The target is a DNA-binding transcriptional regulator of the MarR family from Balneolaceae.

Target sequence: MSTATATATDQNIWQELRDNICETEVWLRTTLKDFLEEYGITQQQFNILRILRDANNEPMSTKEIKAKMIDKNSDASRLVDRLVDKELVRKRQSPEDGRLIQVFINYEGIKLLAKIDDKLHELDDQFELLSEDEAEQLNALLEKVRV

Starting antibody Fv, each chain numbered sequentially from its first residue: VH: EVQLVESGGGLIQPGGSLRLSCVVSGFTIDDKGMSWIRQAPGKGLEWVSVISFFGDTYYADSVKGRFTISRDSSQNTLYLQMNSLRAEDTAVYYCARGRNYLSAWGQGTLVTVSS VL: DIQMTQSPSPLSASVGDRVTITCQASQDIGQFLNWYQQKPGKAPKLLIHDSSTLAAGVPSRFSGSGSGTDFTFTISSLQPEDIATYYCQQSDPLPYTFGGGTKVEIK

Co-folded model of the target and the binder:
Amino acid sequence: MSTATATATDQNIWQELRDNICETEVWLRTTLKDFLEEYGITQQQFNILRILRDANNEPMSTKEIKAKMIDKNSDASRLVDRLVDKELVRKRQSPEDGRLIQVFINYEGIKLLAKIDDKLHELDDQFELLSEDEAEQLNALLEKVRV
Amino acid sequence: EVQLVESGGGLIQPGGSLRLSCVVSGFTIDDKGMSWIRQAPGKGLEWVSVISFFGDTYYADSVKGRFTISRDSSQNTLYLQMNSLRAEDTAVYYCARGRNYLSAWGQGTLVTVSS
Amino acid sequence: DIQMTQSPSPLSASVGDRVTITCQASQDIGQFLNWYQQKPGKAPKLLIHDSSTLAAGVPSRFSGSGSGTDFTFTISSLQPEDIATYYCQQSDPLPYTFGGGTKVEIK
């Protein structure tokens, strides 16, 4: 790393890489947010719905939901409550322990996910500006730096 | 306090039309799904229609094509447009807050379809 | 359509009795069953949603249990104000359907 306080052109290649990854992440997050706005849910709510659908009608606690989320800092209980307000999921006290809450996806939640899945491929269009070889190389490089 | 007040019921001849209204207070009509339930005199409860949180509408087979559920956010009001009424549509009609379970109910409005 | 069968109907019991009403769905509905109370001349009132969750303000003598196709509603000690007709309702999938009702009377 150079002492880059002198000019903006003194950034080293590693700082430039970090900035580009961050800018790309912001772009991706904004793109997904804009896509999901049509469906009236946030990205974190969308992720919870997918987790619950994948549970195949098995009940899940908020702790189990949180464990499967990509963002471990999320407030799964609050996000579930927003989904209950939207009538996409339901909550029940566990019959085995009344302090535990079981969460279920309902028919409207499954239907919403099906609508989203039908158009989900539109998120890939920008990445298809890369060749398959370029995408494979980028994936490998990104995985390499996270070791 | 949550309140739901139905109106627009009355006596109508078969083939006629009525529009039921349900004015809600204590919550915004867009915050939950909203349902219509009916009860024929001396009979049980029958689900009629629901408008979901997202605005999708669903109907019982017995009313599909004849009834239309809608809501007006500016007036905080739910509607049921009932066309081509039949004698078997005679019932007390309740509006209710919710879809997955009906957490608050109005007191109902009577619709009588008779020659 | 999912048929909901309630039993018994009607039911007579004494004050203080434990009252049990059953509701059977014609196919698996998971936990998506609600219970309503309707007193004569009044609108229904939600007592229990999603099989076992007591609605706000509902006395603890009311309870529900079950999943799949078989559901139970219980009043642990019948009170005079519990005279009503009780309905179960399945609420996923569409179309939503109610049981035929169980009228509870005091002997």

The structures described here are computed models, and each outcome is a predicted change in binding rather than a measurement.

The first candidate carries two swaps, heavy N100F in CDR-H3 and light G30D in CDR-L1. The starting Fv has no settled placement on the target, so nothing reliable can be said about what N100 or G30 touches. The pair is a better predicted binder than the start and becomes the parent. In its model, heavy F100 lies against the target's E87 and R90, while light D30 forms a salt bridge with the target's R92. An acid facing an arginine is a favorable pairing, and an aromatic ring can cover the carbon-rich part of an arginine side chain. Either swap could account for the gain, since the two arrive together.

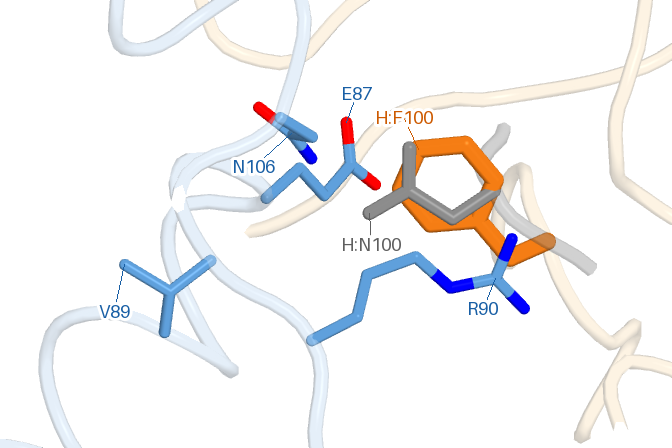
Heavy N100F, with the old side chain in gray, the new one in orange and target residues E87, V89, R90 and N106 in blue. Each close-up shows one of several predicted models, with close polar atoms joined by dashes; the text counts only contacts that most of the models share.

The next candidate makes one swap in CDR-L1, light F32G. In the parent, the F32 ring stacks against the target's R90. Removing it brings a large predicted loss, and the parent is kept. The model no longer settles on a placement for G32. Glycine has no side chain with which to cover R90, so the likeliest reading is that the light chain loses an aromatic contact it depends on.

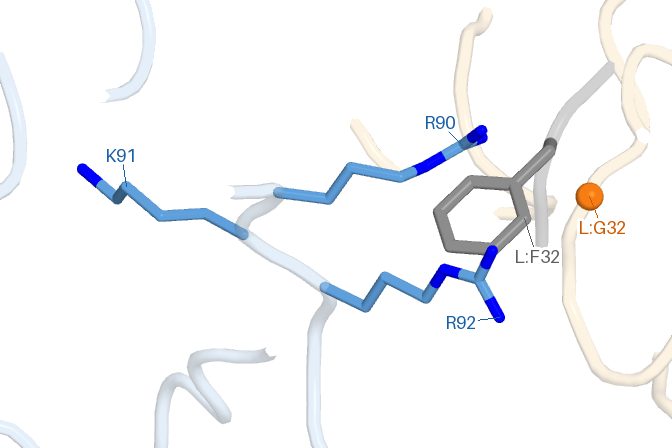
Light F32G, shown with target residues R90, K91 and R92.

Heavy F54I changes the tip of CDR-H2, where F54 rests on two target leucines, L88 and L112. Predicted affinity increases by a large margin, and the I54 design becomes the new parent. The isoleucine keeps L112 and exchanges L88 for the target's E108. Around it, heavy K32 now hydrogen-bonds to the backbone of D85 and lies along E87, and heavy S52 hydrogen-bonds to E108. Two contacts with E87 disappear, a hydrogen bond from the backbone of heavy F53 and the packing of heavy R99. A smaller nonpolar side chain may simply fit this site better, letting its polar neighbors approach the target.

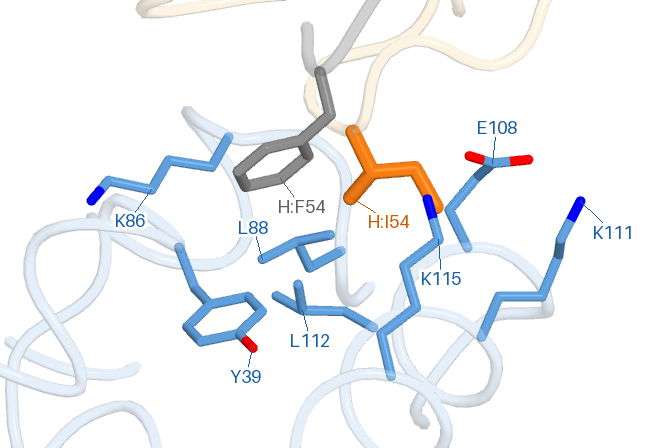
Heavy F54I, shown with target residues Y39, K86, L88, E108, K111, L112 and K115.

Heavy Y101R in CDR-H3 is joined with light D50P in CDR-L2. In the parent, Y101 only grazes the target's E87, whereas D50 holds a salt bridge with the target's R90. The combination is predicted to be strongly damaging, and the parent stands. R101 does gain a salt bridge with the target's D85, but P50 has no lasting contact, and heavy K32 comes away from E87. Proline cannot replace the charge that D50 offers R90, which may explain much of the loss, although the model does not separate the two swaps.

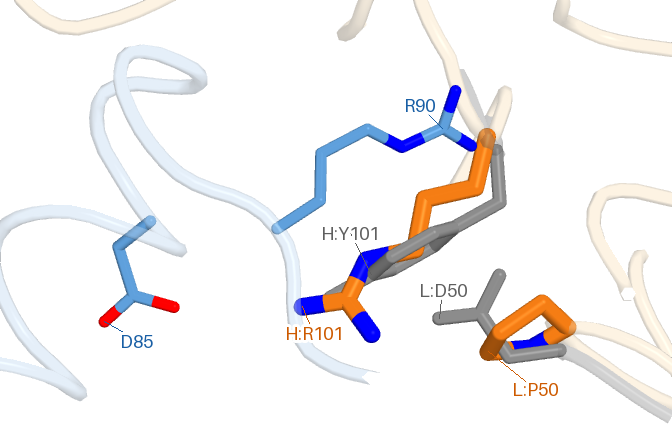
Heavy Y101R and light D50P, shown with target residues D85 and R90.

Heavy F53E, also in CDR-H2, replaces a ring that sits among the target's G40, K86 and L88. The swap is predicted to be highly deleterious, so F53 is retained. No dependable placement emerges for E53, and its new contacts cannot be described. A charged carboxylate is a poor substitute for an aromatic ring beside L88, and the nearby positive charge of K86 evidently does not make up for it in the prediction.

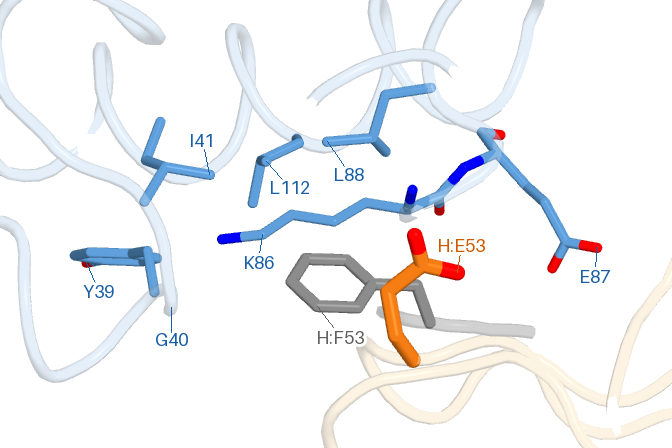
Heavy F53E, laid onto the pose of the earlier design, with target residues Y39, G40, I41, K86, E87, L88 and L112.

Heavy D31Y in CDR-H1 is paired with heavy G98E at the start of CDR-H3. Both parent residues make only glancing contact, D31 with the target's K86 and G98 with its E87. Together the swaps make a much poorer predicted binder, and the parent is unchanged. Y31 shifts its light touch to G40, E98 presses against E87, and heavy K32 loses its own contact with E87. Placing one acid against another is unfavorable, which makes G98E a plausible contributor, but D31Y is never tested without it.

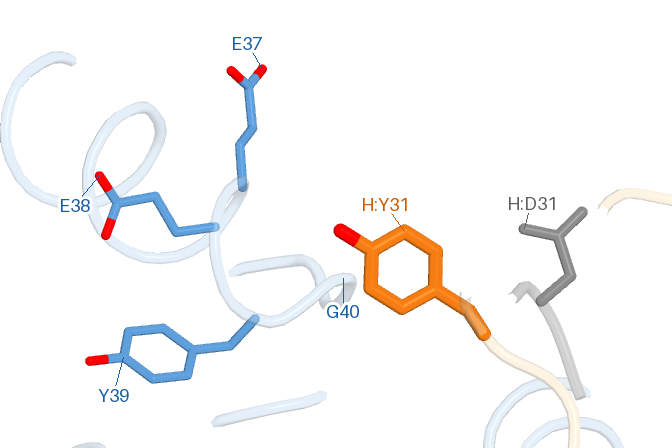
Heavy D31Y, shown with target residues E37, E38, Y39 and G40.

Position 31 changes again in heavy D31T plus F53W. As before, D31 grazes the target's K86, while F53 packs among G40, K86 and L88. A large predicted loss follows, and neither swap is carried forward. The model gives no trustworthy position for T31 or W53, so the contacts cannot show what fails. Tryptophan is aromatic like phenylalanine but larger, and the space occupied by F53 may not accommodate it; the share owed to D31T remains unknown.

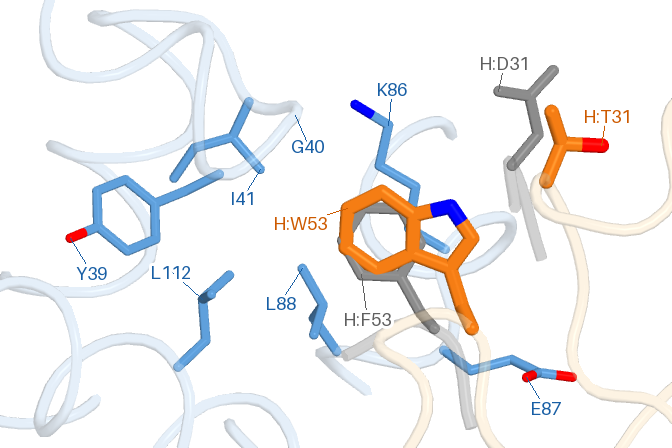
Heavy F53W and D31T, shown with target residues Y39, G40, I41, K86, E87, L88 and L112.

Heavy D56S falls in CDR-H2, where D56 forms a salt bridge with the target's K111 but also sits near the like charge of E108. The swap is predicted to be neutral, and the parent stays in place. S56 hydrogen-bonds to both E108 and K111. Losing the attraction to the lysine may be balanced by losing the repulsion from the glutamate, with a small polar group able to serve both neighbors.

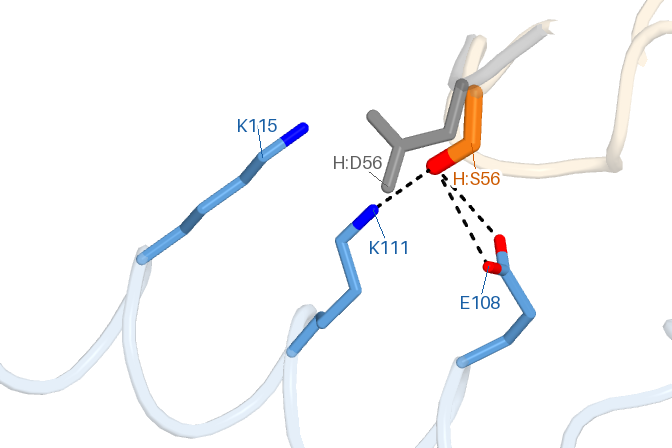
Heavy D56S, shown with target residues E108, K111 and K115.

Heavy I54W and heavy Y101S are made together. I54 packs on the target's E108 and L112, and Y101 has its slight contact with E87. Predicted affinity decreases sharply, leaving I54 and Y101 in the parent. W54 spreads over G40, I41, K86, L88 and L112 and hydrogen-bonds to the backbone of K86, while S101 makes no lasting contact. Heavy R99 gains packing on E87, but K32 loses both its hydrogen bond to the D85 backbone and its contact with E87, and S52 loses its hydrogen bond to E108. The large indole may displace these polar neighbors, though Y101S could also contribute.

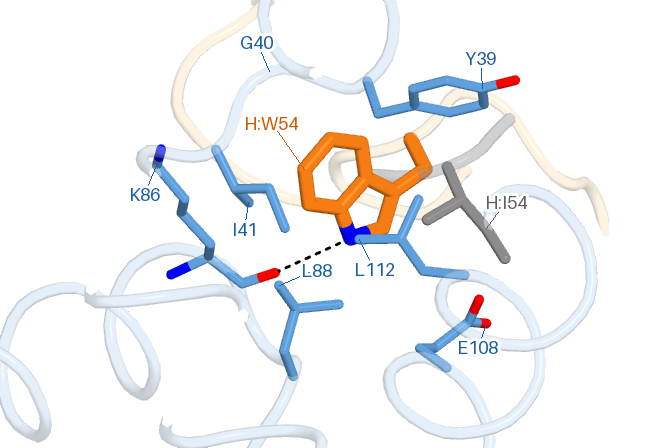
Heavy I54W, shown with target residues Y39, G40, I41, K86, L88, E108 and L112.

Heavy Y58F removes a single hydroxyl from CDR-H2. In the parent, Y58 both packs on the target's E108 and hydrogen-bonds to it. The change is predicted to be tolerated, with no meaningful difference, and the parent is retained. F58 only brushes E108; heavy S52 loses its hydrogen bond to that residue and heavy R99 its packing there, while heavy I54 gains contact with K111. So many lost contacts would suggest a penalty, and the model does not make clear why none is predicted.

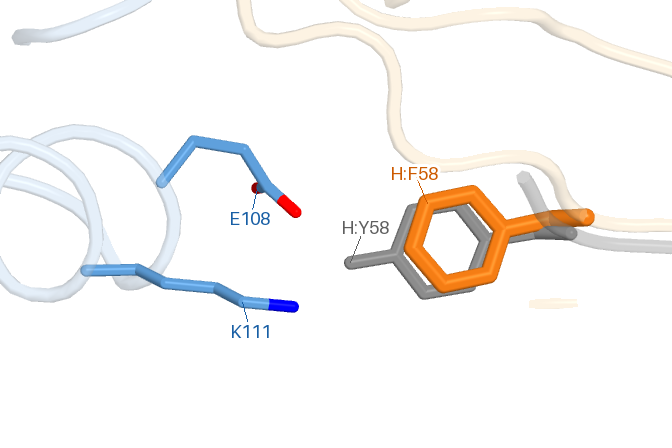
Heavy Y58F, shown with target residues E108 and K111.

Heavy R99M lies in CDR-H3. The parent's R99 packs on the target's E108 and forms a salt bridge with it, and its backbone hydrogen-bonds to E87. This candidate shows a predicted gain and becomes the parent. M99 keeps the backbone hydrogen bond and the packing but gives up the salt bridge. Elsewhere, heavy D56 adds a salt bridge with K115, and heavy Y58 a hydrogen bond to K111. These additions may outweigh the lost charge pair, with the flexible, nonpolar methionine still able to lie along E108.

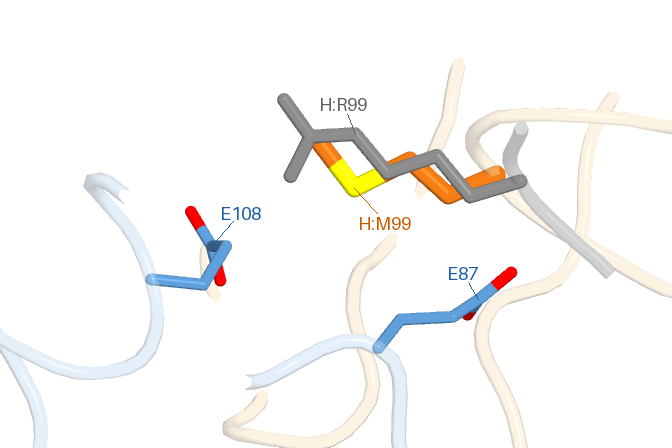
Heavy R99M, shown with target residues E87 and E108.

Light D92E lengthens an acidic side chain in CDR-L3 that makes slight contact with the target's R90. Its predicted effect is neutral, and D92 remains in the parent. E92 touches R90 just as lightly, and light Q31 picks up some packing on the target's Q93. The negative charge is the same in both residues, which fits the lack of change.

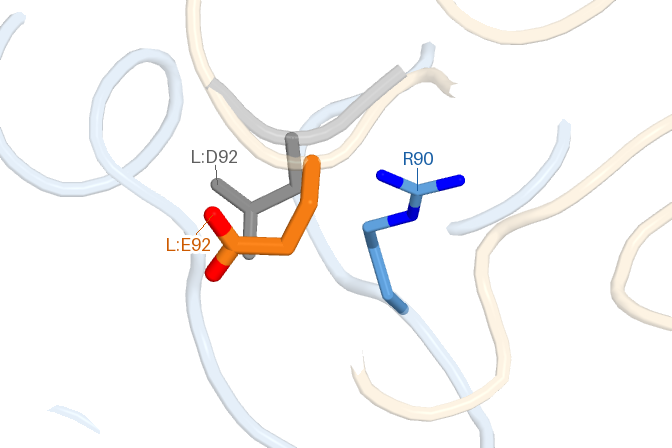
Light D92E, shown with target residue R90.

Heavy I54P returns to the tip of CDR-H2, where I54 now packs on the target's E108, K111 and L112. The candidate is predicted to bind about as well as the parent, which is not replaced. P54 keeps L112, takes up L88, and leaves E108 and K111. Proline, like isoleucine, is compact and nonpolar, so the leucine surface may accept either.

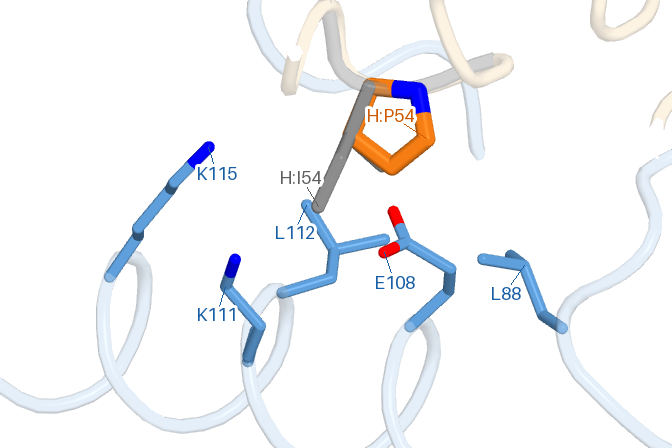
Heavy I54P, shown with target residues L88, E108, K111, L112 and K115.

Heavy K32R exchanges one basic residue for another in CDR-H1. K32 hydrogen-bonds to the backbone of the target's D85 and packs on E87. No real change in binding is predicted, and K32 stays. R32 loses both of those contacts but packs on D85 instead. Since either side chain brings a positive charge to an acidic patch, the exact contact may matter less than the charge.

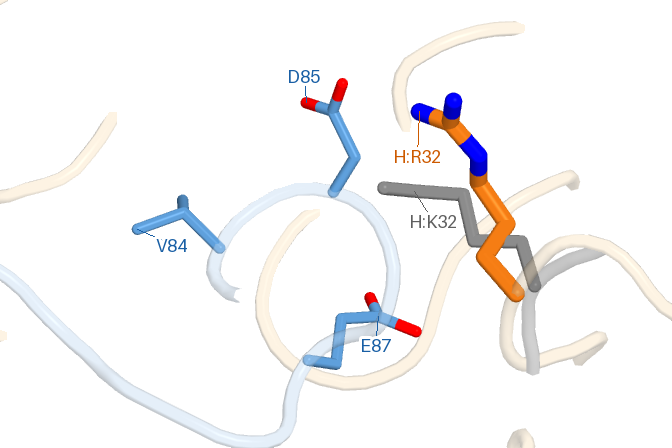
Heavy K32R, shown with target residues V84, D85 and E87.

Light D30F and light F32L alter CDR-L1 together. D30 holds its salt bridge with the target's R92, and F32 packs on R90 and F104. The pair gives a plain predicted loss, smaller than that of F32G, and the parent is kept. F30 still packs on R92 but without an opposing charge, and L32 keeps R90 while losing F104. Loss of the charge pair, of the aromatic ring, or of both could be responsible.

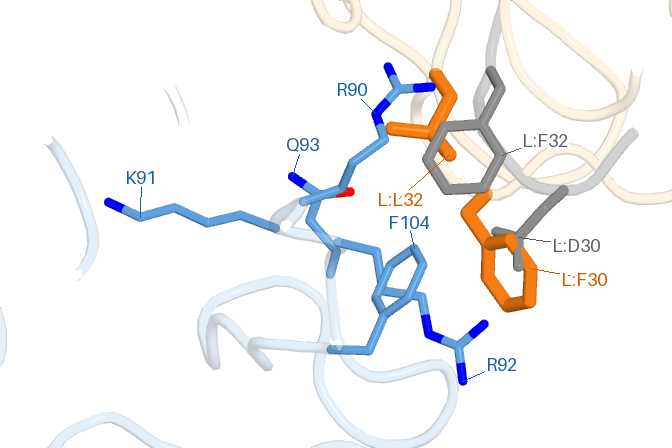
Light F32L and D30F, shown with target residues R90, K91, R92, Q93 and F104.

Heavy G55D in CDR-H2 is combined with light D92E. G55 has no lasting contact with the target, and D92 again only skims R90. The double swap is predicted to be neutral, and the parent is unchanged. D55 finds no lasting contact either, and E92 touches R90 as lightly as D92 did. With D92E also neutral alone, G55D probably adds little, as expected of a side chain that does not engage the target.

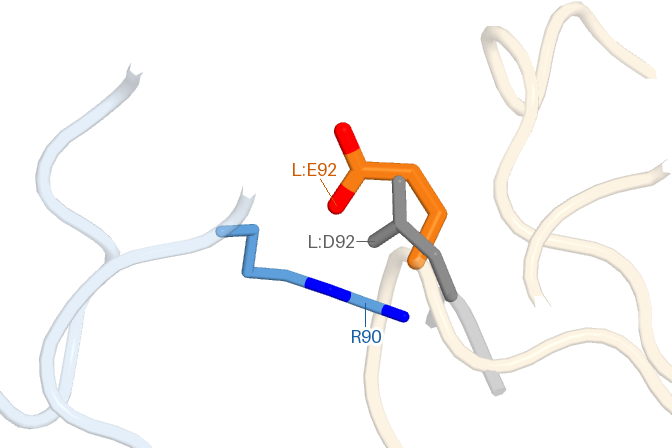
Light D92E, made here alongside heavy G55D, shown with target residue R90.

The overall best is therefore the R99M candidate, which combines heavy N100F, F54I and R99M with light G30D. It is predicted to be a far better binder than the starting Fv, and its modelled interface carries moderate confidence.

Best design, heavy and light chains: VH: EVQLVESGGGLIQPGGSLRLSCVVSGFTIDDKGMSWIRQAPGKGLEWVSVISFIGDTYYADSVKGRFTISRDSSQNTLYLQMNSLRAEDTAVYYCARGMFYLSAWGQGTLVTVSS VL: DIQMTQSPSPLSASVGDRVTITCQASQDIDQFLNWYQQKPGKAPKLLIHDSSTLAAGVPSRFSGSGSGTDFTFTISSLQPEDIATYYCQQSDPLPYTFGGGTKVEIK

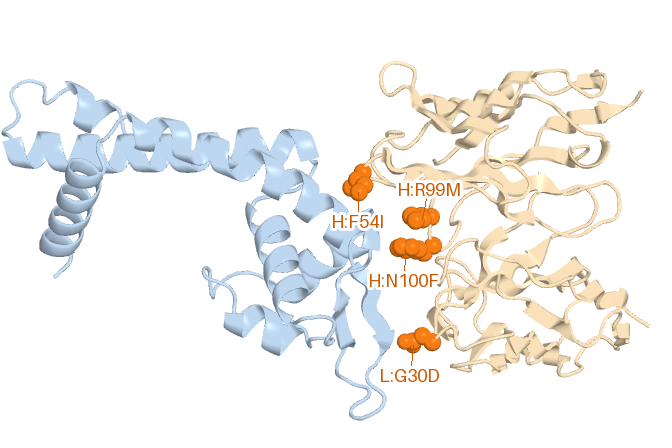
The whole complex, with the target in pale blue, the binder in pale orange and the side chains that differ from the start as orange spheres.

For this target, the predictions favor a binder that matches a mixed surface of leucines, acids and bases. In CDR-H2, heavy 53 should stay phenylalanine: glutamate there is predicted to be highly damaging, and tryptophan fares no better in a double swap. Heavy 54 favors a compact nonpolar residue against L112, with isoleucine and proline about equal, phenylalanine clearly poorer and tryptophan suspect. Heavy 56 and 58 are more forgiving, accepting serine and phenylalanine respectively.

Near the target's D85 and E87, heavy 32 suits a basic residue, either lysine or arginine. Heavy 99 does not need a positive charge beside E108, since methionine is predicted to do better. Phenylalanine at heavy 100 is favored only as part of a pair, and changes at heavy 31, 98 and 101 appear only in losing pairs, so caution is the most they support.

The light chain faces R90 and R92. An aromatic ring at light 32 is the best-supported feature there, while acids at light 30 and 50 make sensible partners for these arginines, although neither is tested alone. What the predictions advise against is removing the ring at light 32, putting a charge at heavy 53, and, less certainly, adding an acid near E87 or giving up the acids that face R90 and R92.